The surface covered by this nanobody is mostly helical, with a few loop residues alongside. It belongs to a DUF2007 domain-containing protein from Pelagibacterium. All structures and binding effects described here are computed, and only experiments could confirm them.

Target sequence: MTDYETILYVERESVARLMVTALRAHGFTPREIADGGLPGIGTGLTGKGLAIAVPTHEARDAQPLAEALLKDMIAR

Starting nanobody: EVQLVESGGGLVQPGRSLTLSCAASGFTFSTSQMGWYRQAPGKQRELVAAIYGGITRYADSVKGRFTISRDNAKNSIYLQMNSLRPEDTALYYCAAIDLREIGQYWGQGTQVTVSS

Predicted complex (target, then binder):
């Protein structure tokens, strides 16, 4: 059974999808960003943005990569 | 024009070593995520190793035997393959994700065959 842990939030769906793609390209298994999203989990209620989640056993290694990737994605 | 050119493949005996190289051009190399993938006949393409900003990750089947590295001055990544096994036989691809231009690119591949 796989437990997921949120490692960061992003504000835009396009960034979330690129983040998932990049994490998968680095060998991690992030949770899929479904078209239409999950009700109540997305950006609307909390203002935190879209959650990027990986299995708990991946989170320690994935988090610093995700933070570094985000900097390069938004530095444009 | 983006180009990824793999080299260094060949036929080797089990237990021997090979080094693969991938020369890249046409995108911002220093901020790209790079990797090596392989595909054996009849199998799905699989990640072998990935590198971004000094952060590396390996498939379990190659940990301790293969090492990915990058040289930003030469716009290149390398895969050092030690203790090669017949199961490592595959077409090895270089791949890149350009995080700023939002592109994913693949090389043509270089064949590695491990056989007696």

Residues are numbered sequentially along each chain, not by an antibody scheme. Each trial makes one mutation in the incumbent, the best design so far, and is judged against it.

## Trial 1: I102F

Ile102 lies in the binder's CDR3 loop and has no assignable contacts, because the starting design cannot be placed reliably on the target. With phenylalanine here, predicted affinity increases, and I102F is carried forward. The ring rests against the target's Ser14, Val15, Leu18 and Met73, a largely nonpolar patch where its broad face probably helps anchor the loop.

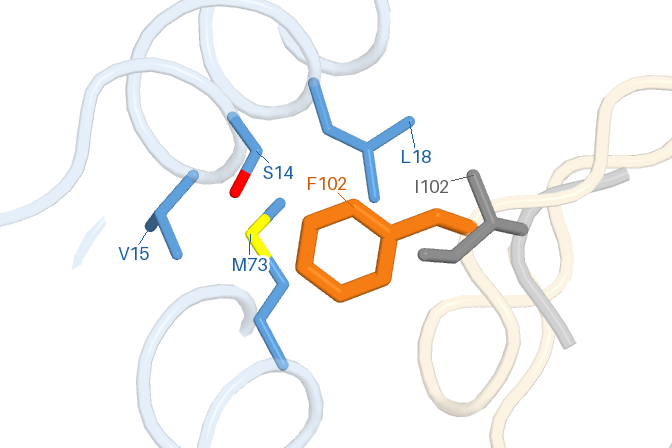
I102F beside target Ser14, Val15, Leu18 and Met73, with the old side chain gray, the new one orange and target residues blue. Each close-up shows one of several predicted models, with close polar atoms joined by dashes; only those that persist from model to model count as bonds in the text.

## Trial 2: I55F

In CDR2, Ile55 touches the target's Leu65 and hydrogen-bonds through its backbone to target His26. The phenylalanine variant scores far above the incumbent and replaces it.

Phe55 spreads across target Pro64, Leu65 and Ala68. This wider nonpolar coverage appears to outweigh losses elsewhere: binder Tyr37 leaves target Ala25, and binder Arg57 gives up a hydrogen bond to the His26 backbone.

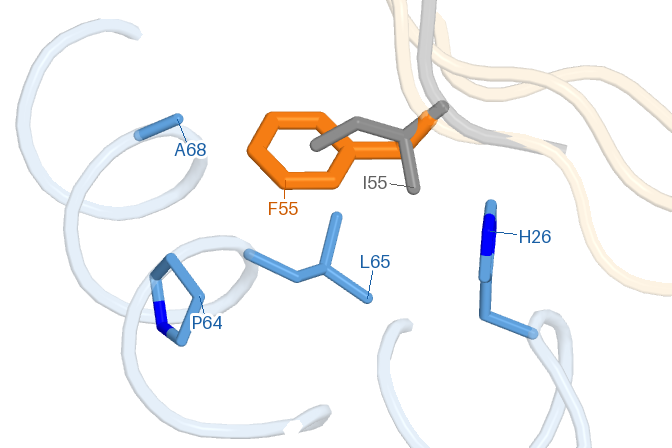
I55F with target His26, Pro64, Leu65 and Ala68.

## Trial 3: I97E

Glutamate replaces Ile97, a CDR3 residue lying against the target's Leu18, Thr21 and Ala22. The mutation is predicted to be severely damaging, and isoleucine stays. No dependable binding arrangement emerges, plausibly because a carboxylate would have to shed water against a surface that offers no compensating charge.

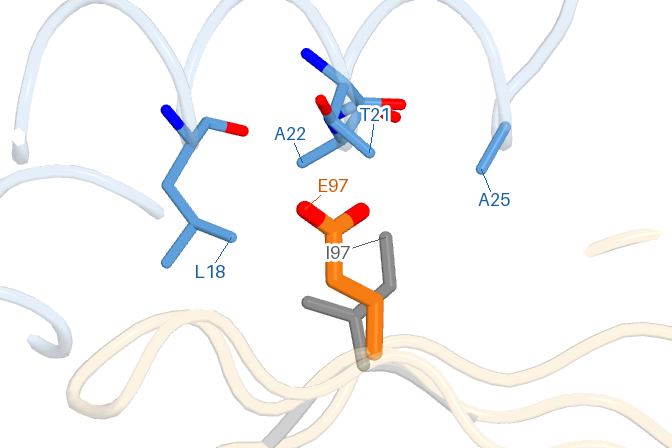
I97E laid onto the incumbent's pose, with target Leu18, Thr21, Ala22 and Ala25.

## Trial 4: Q33F

Gln33 in CDR1 contacts target Ala25 and hydrogen-bonds to target His26. With phenylalanine in its place, the nanobody is a far poorer predicted binder, and its position on the target becomes uncertain. The ring cannot reproduce the amide's hydrogen bond and may also be too bulky for the space.

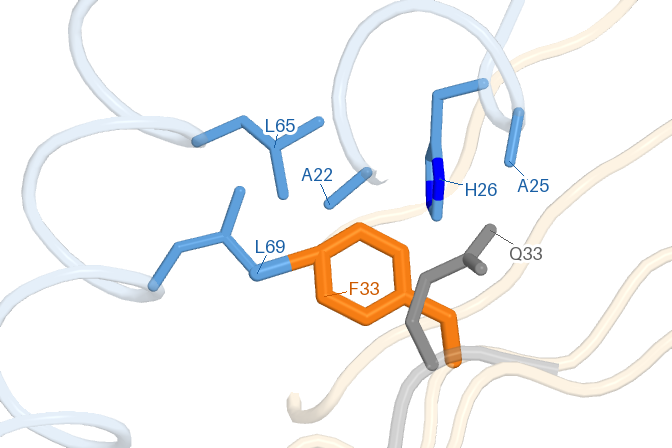
Q33F among target Ala22, Ala25, His26, Leu65 and Leu69.

## Trial 5: F55L

This mutation exchanges the CDR2 ring covering target Pro64, Leu65 and Ala68 for leucine. Predicted affinity decreases sharply. Of that patch, Leu55 reaches only Leu65, while hydrogen bonds to target His26 return from its own backbone and from binder Arg57. The pattern resembles that of isoleucine, suggesting that hydrophobicity without the ring's breadth is insufficient.

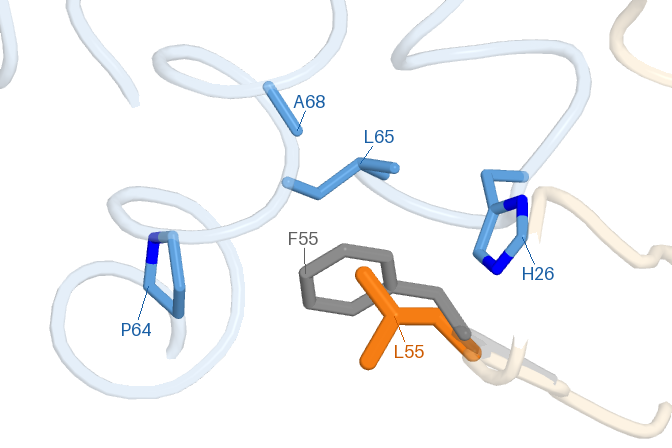
F55L with target His26, Pro64, Leu65 and Ala68.

## Trial 6: L99H

Leu99 of CDR3, nestled among the target's Leu69, Asp72 and Met73, becomes histidine. The variant scores far below the incumbent and cannot be placed with confidence. A polar, rigid imidazole is probably a poor match for the greasy leucine and methionine side chains opposite.

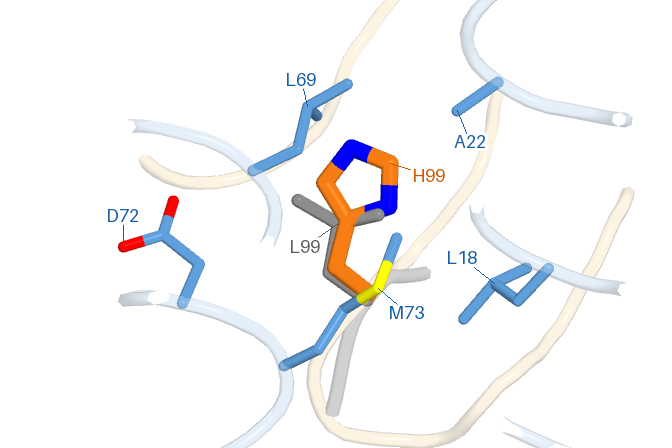
L99H among target Leu18, Ala22, Leu69, Asp72 and Met73.

## Trial 7: R100S

Arg100 in CDR3 only grazes target Asp72, Ala75 and Arg76. Shortening it to serine is expected to give a weaker binder. Ser100 remains in marginal contact with Asp72 and Arg76, so the contacts explain little. Loss of a longer-range attraction between arginine and Asp72 is one possibility.

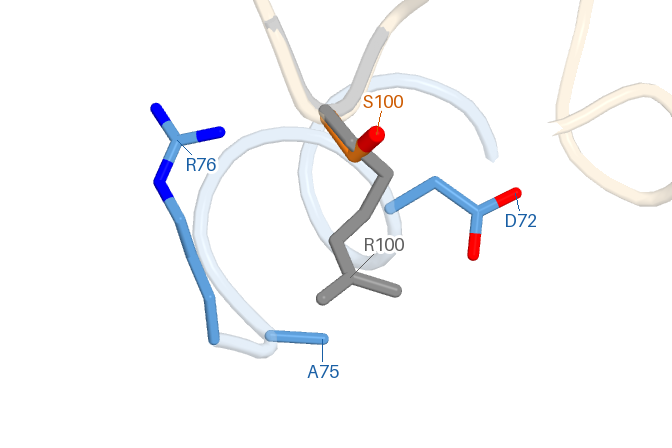
R100S near target Asp72, Ala75 and Arg76.

## Trial 8: A50H

Histidine takes the place of Ala50, a small CDR2 residue that sits against target His26. Predicted affinity decreases.

His50 meets target Ala25 instead, and binder Tyr52 gains a hydrogen bond to the backbone of target Leu69. However, binder Tyr37 loses its hydrogen bond to the Ala25 backbone, and binder Phe55 and Arg57 part from target Ala68 and Phe28, respectively. The added bulk seems to unsettle the surrounding fit.

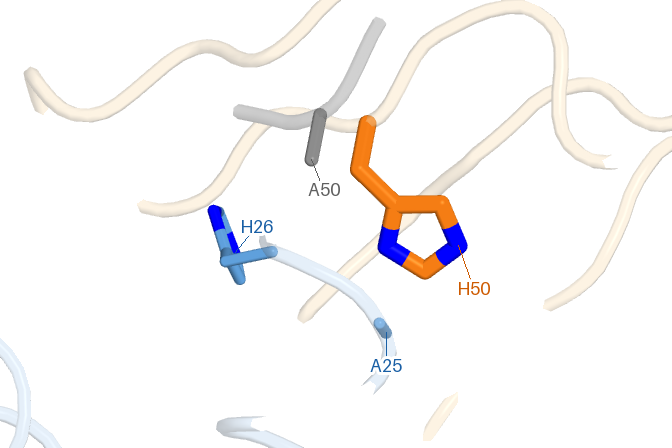
A50H beside target Ala25 and His26.

## Trial 9: F55K

Lysine is substituted for the binder's Phe55, which lies over target Pro64, Leu65 and Ala68. The result is a much poorer predicted binder, with no well-defined placement. A flexible, charged chain presumably cannot supply the flat nonpolar face that suits this patch.

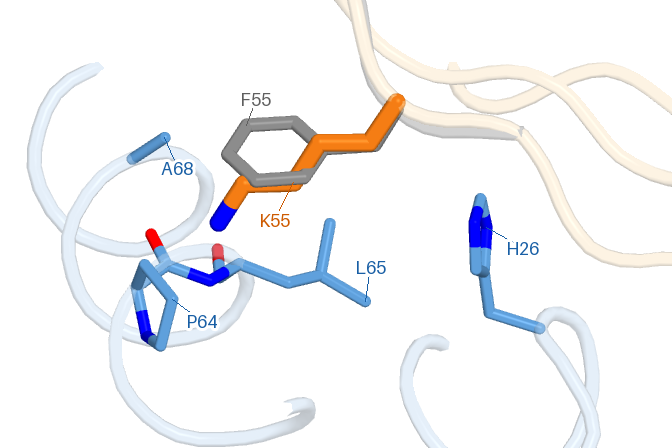
F55K laid onto the incumbent's pose, with target His26, Pro64, Leu65 and Ala68.

## Trial 10: Q104E

Gln104 in CDR3 leans on target Thr21. Its conversion to glutamate is predicted to be tolerated, with no clear gain, so the incumbent stands.

Glu104 scarcely reaches Thr21, and binder Gln33 loses its hydrogen bond to target His26. Meanwhile, binder Tyr37 meets target Ala25, and binder Arg100 forms a salt bridge with target Asp72 and a hydrogen bond to its backbone. These changes may roughly cancel.

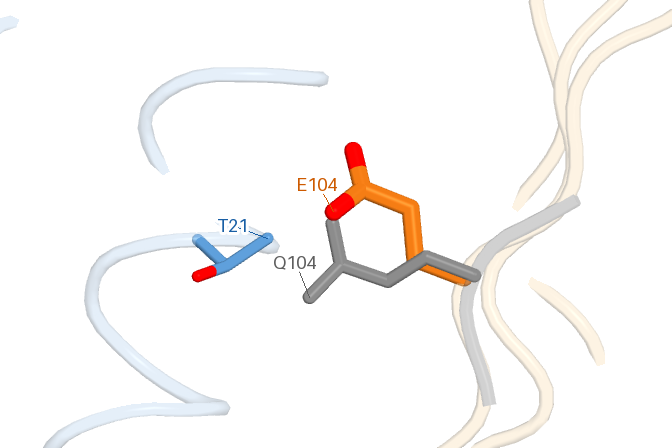
Q104E next to target Thr21.

## Trial 11: L99F

Phenylalanine replaces the CDR3 leucine that contacts target Leu69, Asp72 and Met73. This variant is expected to be a far weaker binder, and no reliable complex is found. Since both polar histidine and nonpolar phenylalanine fare badly here, the site probably selects for size and shape, with little room for a ring.

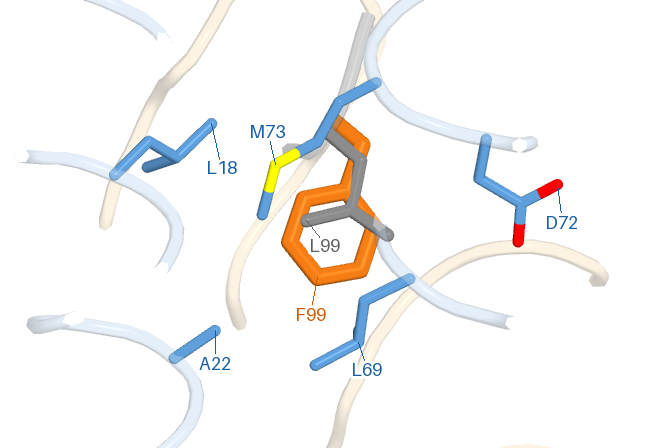
L99F among target Leu18, Ala22, Leu69, Asp72 and Met73.

## Trial 12: I97L

The binder's Ile97, in contact with target Leu18, Thr21 and Ala22, is changed to its isomer leucine. The variant scores below the incumbent. Leu97 touches the same residues, so the contacts do not account for the difference. Isoleucine's branching close to the backbone may give a closer fit or a steadier loop.

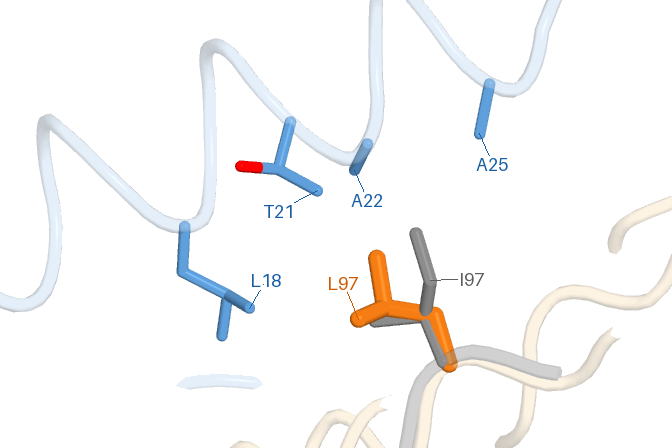
I97L with target Leu18, Thr21, Ala22 and Ala25.

## Trial 13: Y52F

Tyr52 in CDR2 lies along target Leu65, Ala68 and Leu69, and hydrogen-bonds to target Asp72 and the Ala68 backbone. Mutation to phenylalanine, which removes only the hydroxyl, is predicted to be highly damaging. The nanobody no longer has a convincing orientation on the target, suggesting that the hydroxyl's hydrogen bonds help hold it in register.

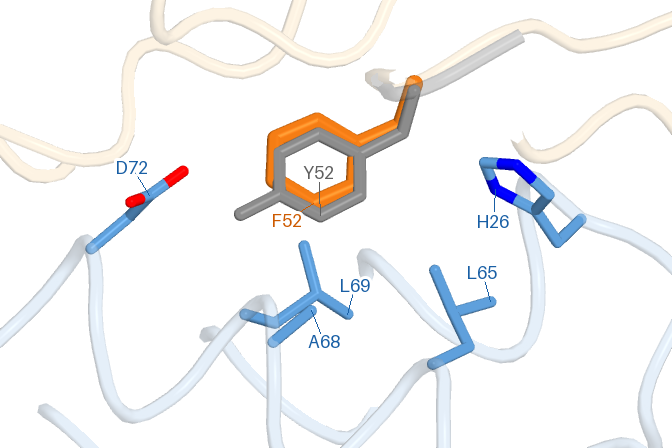
Y52F among target His26, Leu65, Ala68, Leu69 and Asp72.

## Trial 14: I97T

Threonine replaces the binder's Ile97 opposite target Leu18, Thr21 and Ala22. Predicted affinity decreases. Thr97 merely brushes target Leu18, Ala22 and Ala25, although the backbone of binder Phe55 gains a hydrogen bond to target His26. Threonine branches like isoleucine but is smaller and more polar, so nonpolar volume seems to matter alongside shape.

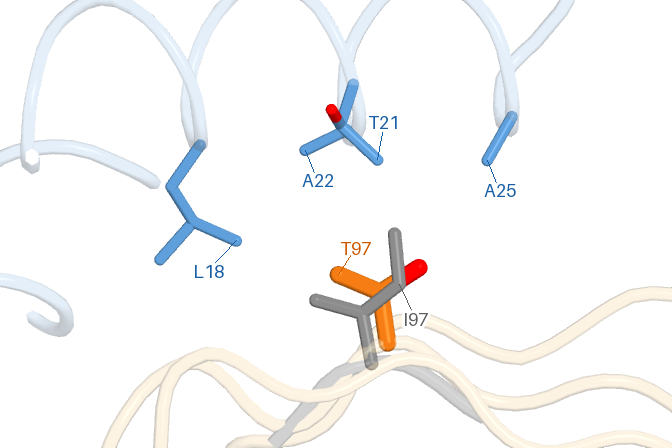
I97T with target Leu18, Thr21, Ala22 and Ala25.

## Trial 15: G53Y

Gly53 in CDR2 has no persistent contact with the target. Introducing tyrosine is predicted to be advantageous, and this variant becomes the incumbent.

Tyr53 rests against target Asp72 and hydrogen-bonds to it. Elsewhere, binder Leu47 meets target Ala25, the binder's Phe55 backbone bonds to target His26, and binder Arg100 forms a salt bridge with Asp72, while binder Gln104 leaves target Thr21. The gain may reflect both the newly engaged position and these adjustments.

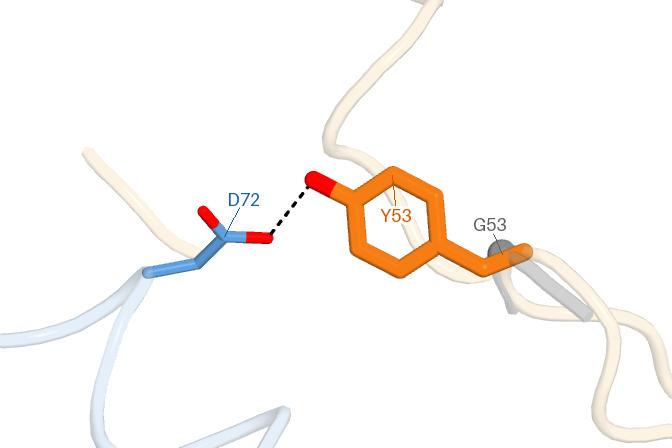
G53Y beside target Asp72.

## Trial 16: Y53R

Arginine replaces the binder's Tyr53, which touches and hydrogen-bonds to target Asp72. Predicted affinity is essentially unchanged, and tyrosine is retained.

Arg53 forms a salt bridge with Asp72, while binder Arg100 loses its own. The Leu47 and Phe55 contacts gained in the previous trial disappear, binder Gln104 returns to target Thr21, and binder Tyr52 adds contact with Asp72 and a hydrogen bond to the target's Leu69 backbone. These appear to be comparable ways of engaging the same aspartate.

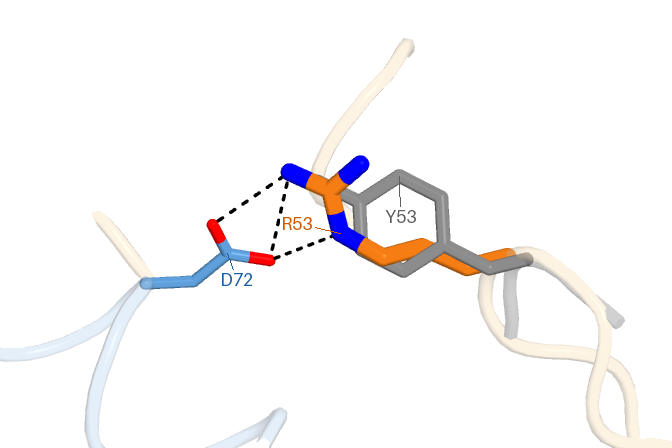
Y53R beside target Asp72.

## What the target favors

The best design carries I102F, I55F and G53Y. It scores far above the starting nanobody, and its interface is modelled with confidence.

Final sequence: EVQLVESGGGLVQPGRSLTLSCAASGFTFSTSQMGWYRQAPGKQRELVAAIYYGFTRYADSVKGRFTISRDNAKNSIYLQMNSLRPEDTALYYCAAIDLREFGQYWGQGTQVTVSS

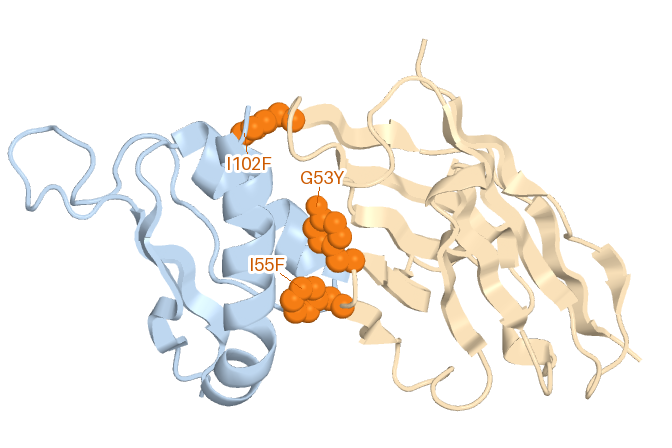
The final complex, with the target pale blue, the binder pale orange and the side chains introduced by I102F, I55F and G53Y as orange spheres.

The predictions favor aromatic rings on two largely nonpolar patches: binder Phe102 against target Ser14, Val15, Leu18 and Met73, and binder Phe55 across target Pro64, Leu65 and Ala68. Elsewhere they favor aliphatic side chains of a particular shape, with binder Ile97 on target Leu18, Thr21 and Ala22, binder Leu99 by target Leu69 and Met73, and the binder's small Ala50 against target His26.

The preferred polar contacts center on the target's His26 and Asp72. Binder Gln33 offers an amide to the histidine, while the aspartate takes the hydroxyl of binder Tyr52, the charge of Arg100, and either tyrosine or arginine at binder position 53. Salt bridges from binder Arg57 to target Asp61 and from binder Glu101 to target Arg76 also appear in the model, though no trial tests them. Binder position 104 accepts glutamine or glutamate.

On the binder, the predictions argue against charge on the nonpolar patches, as with Lys55 or Glu97, against rings at 33, 50 or 99, and against removing the Tyr52 hydroxyl. Even leucine at 55 or 97 lowers predicted affinity, so a hydrophobic side chain is best chosen for its shape as well as its chemistry.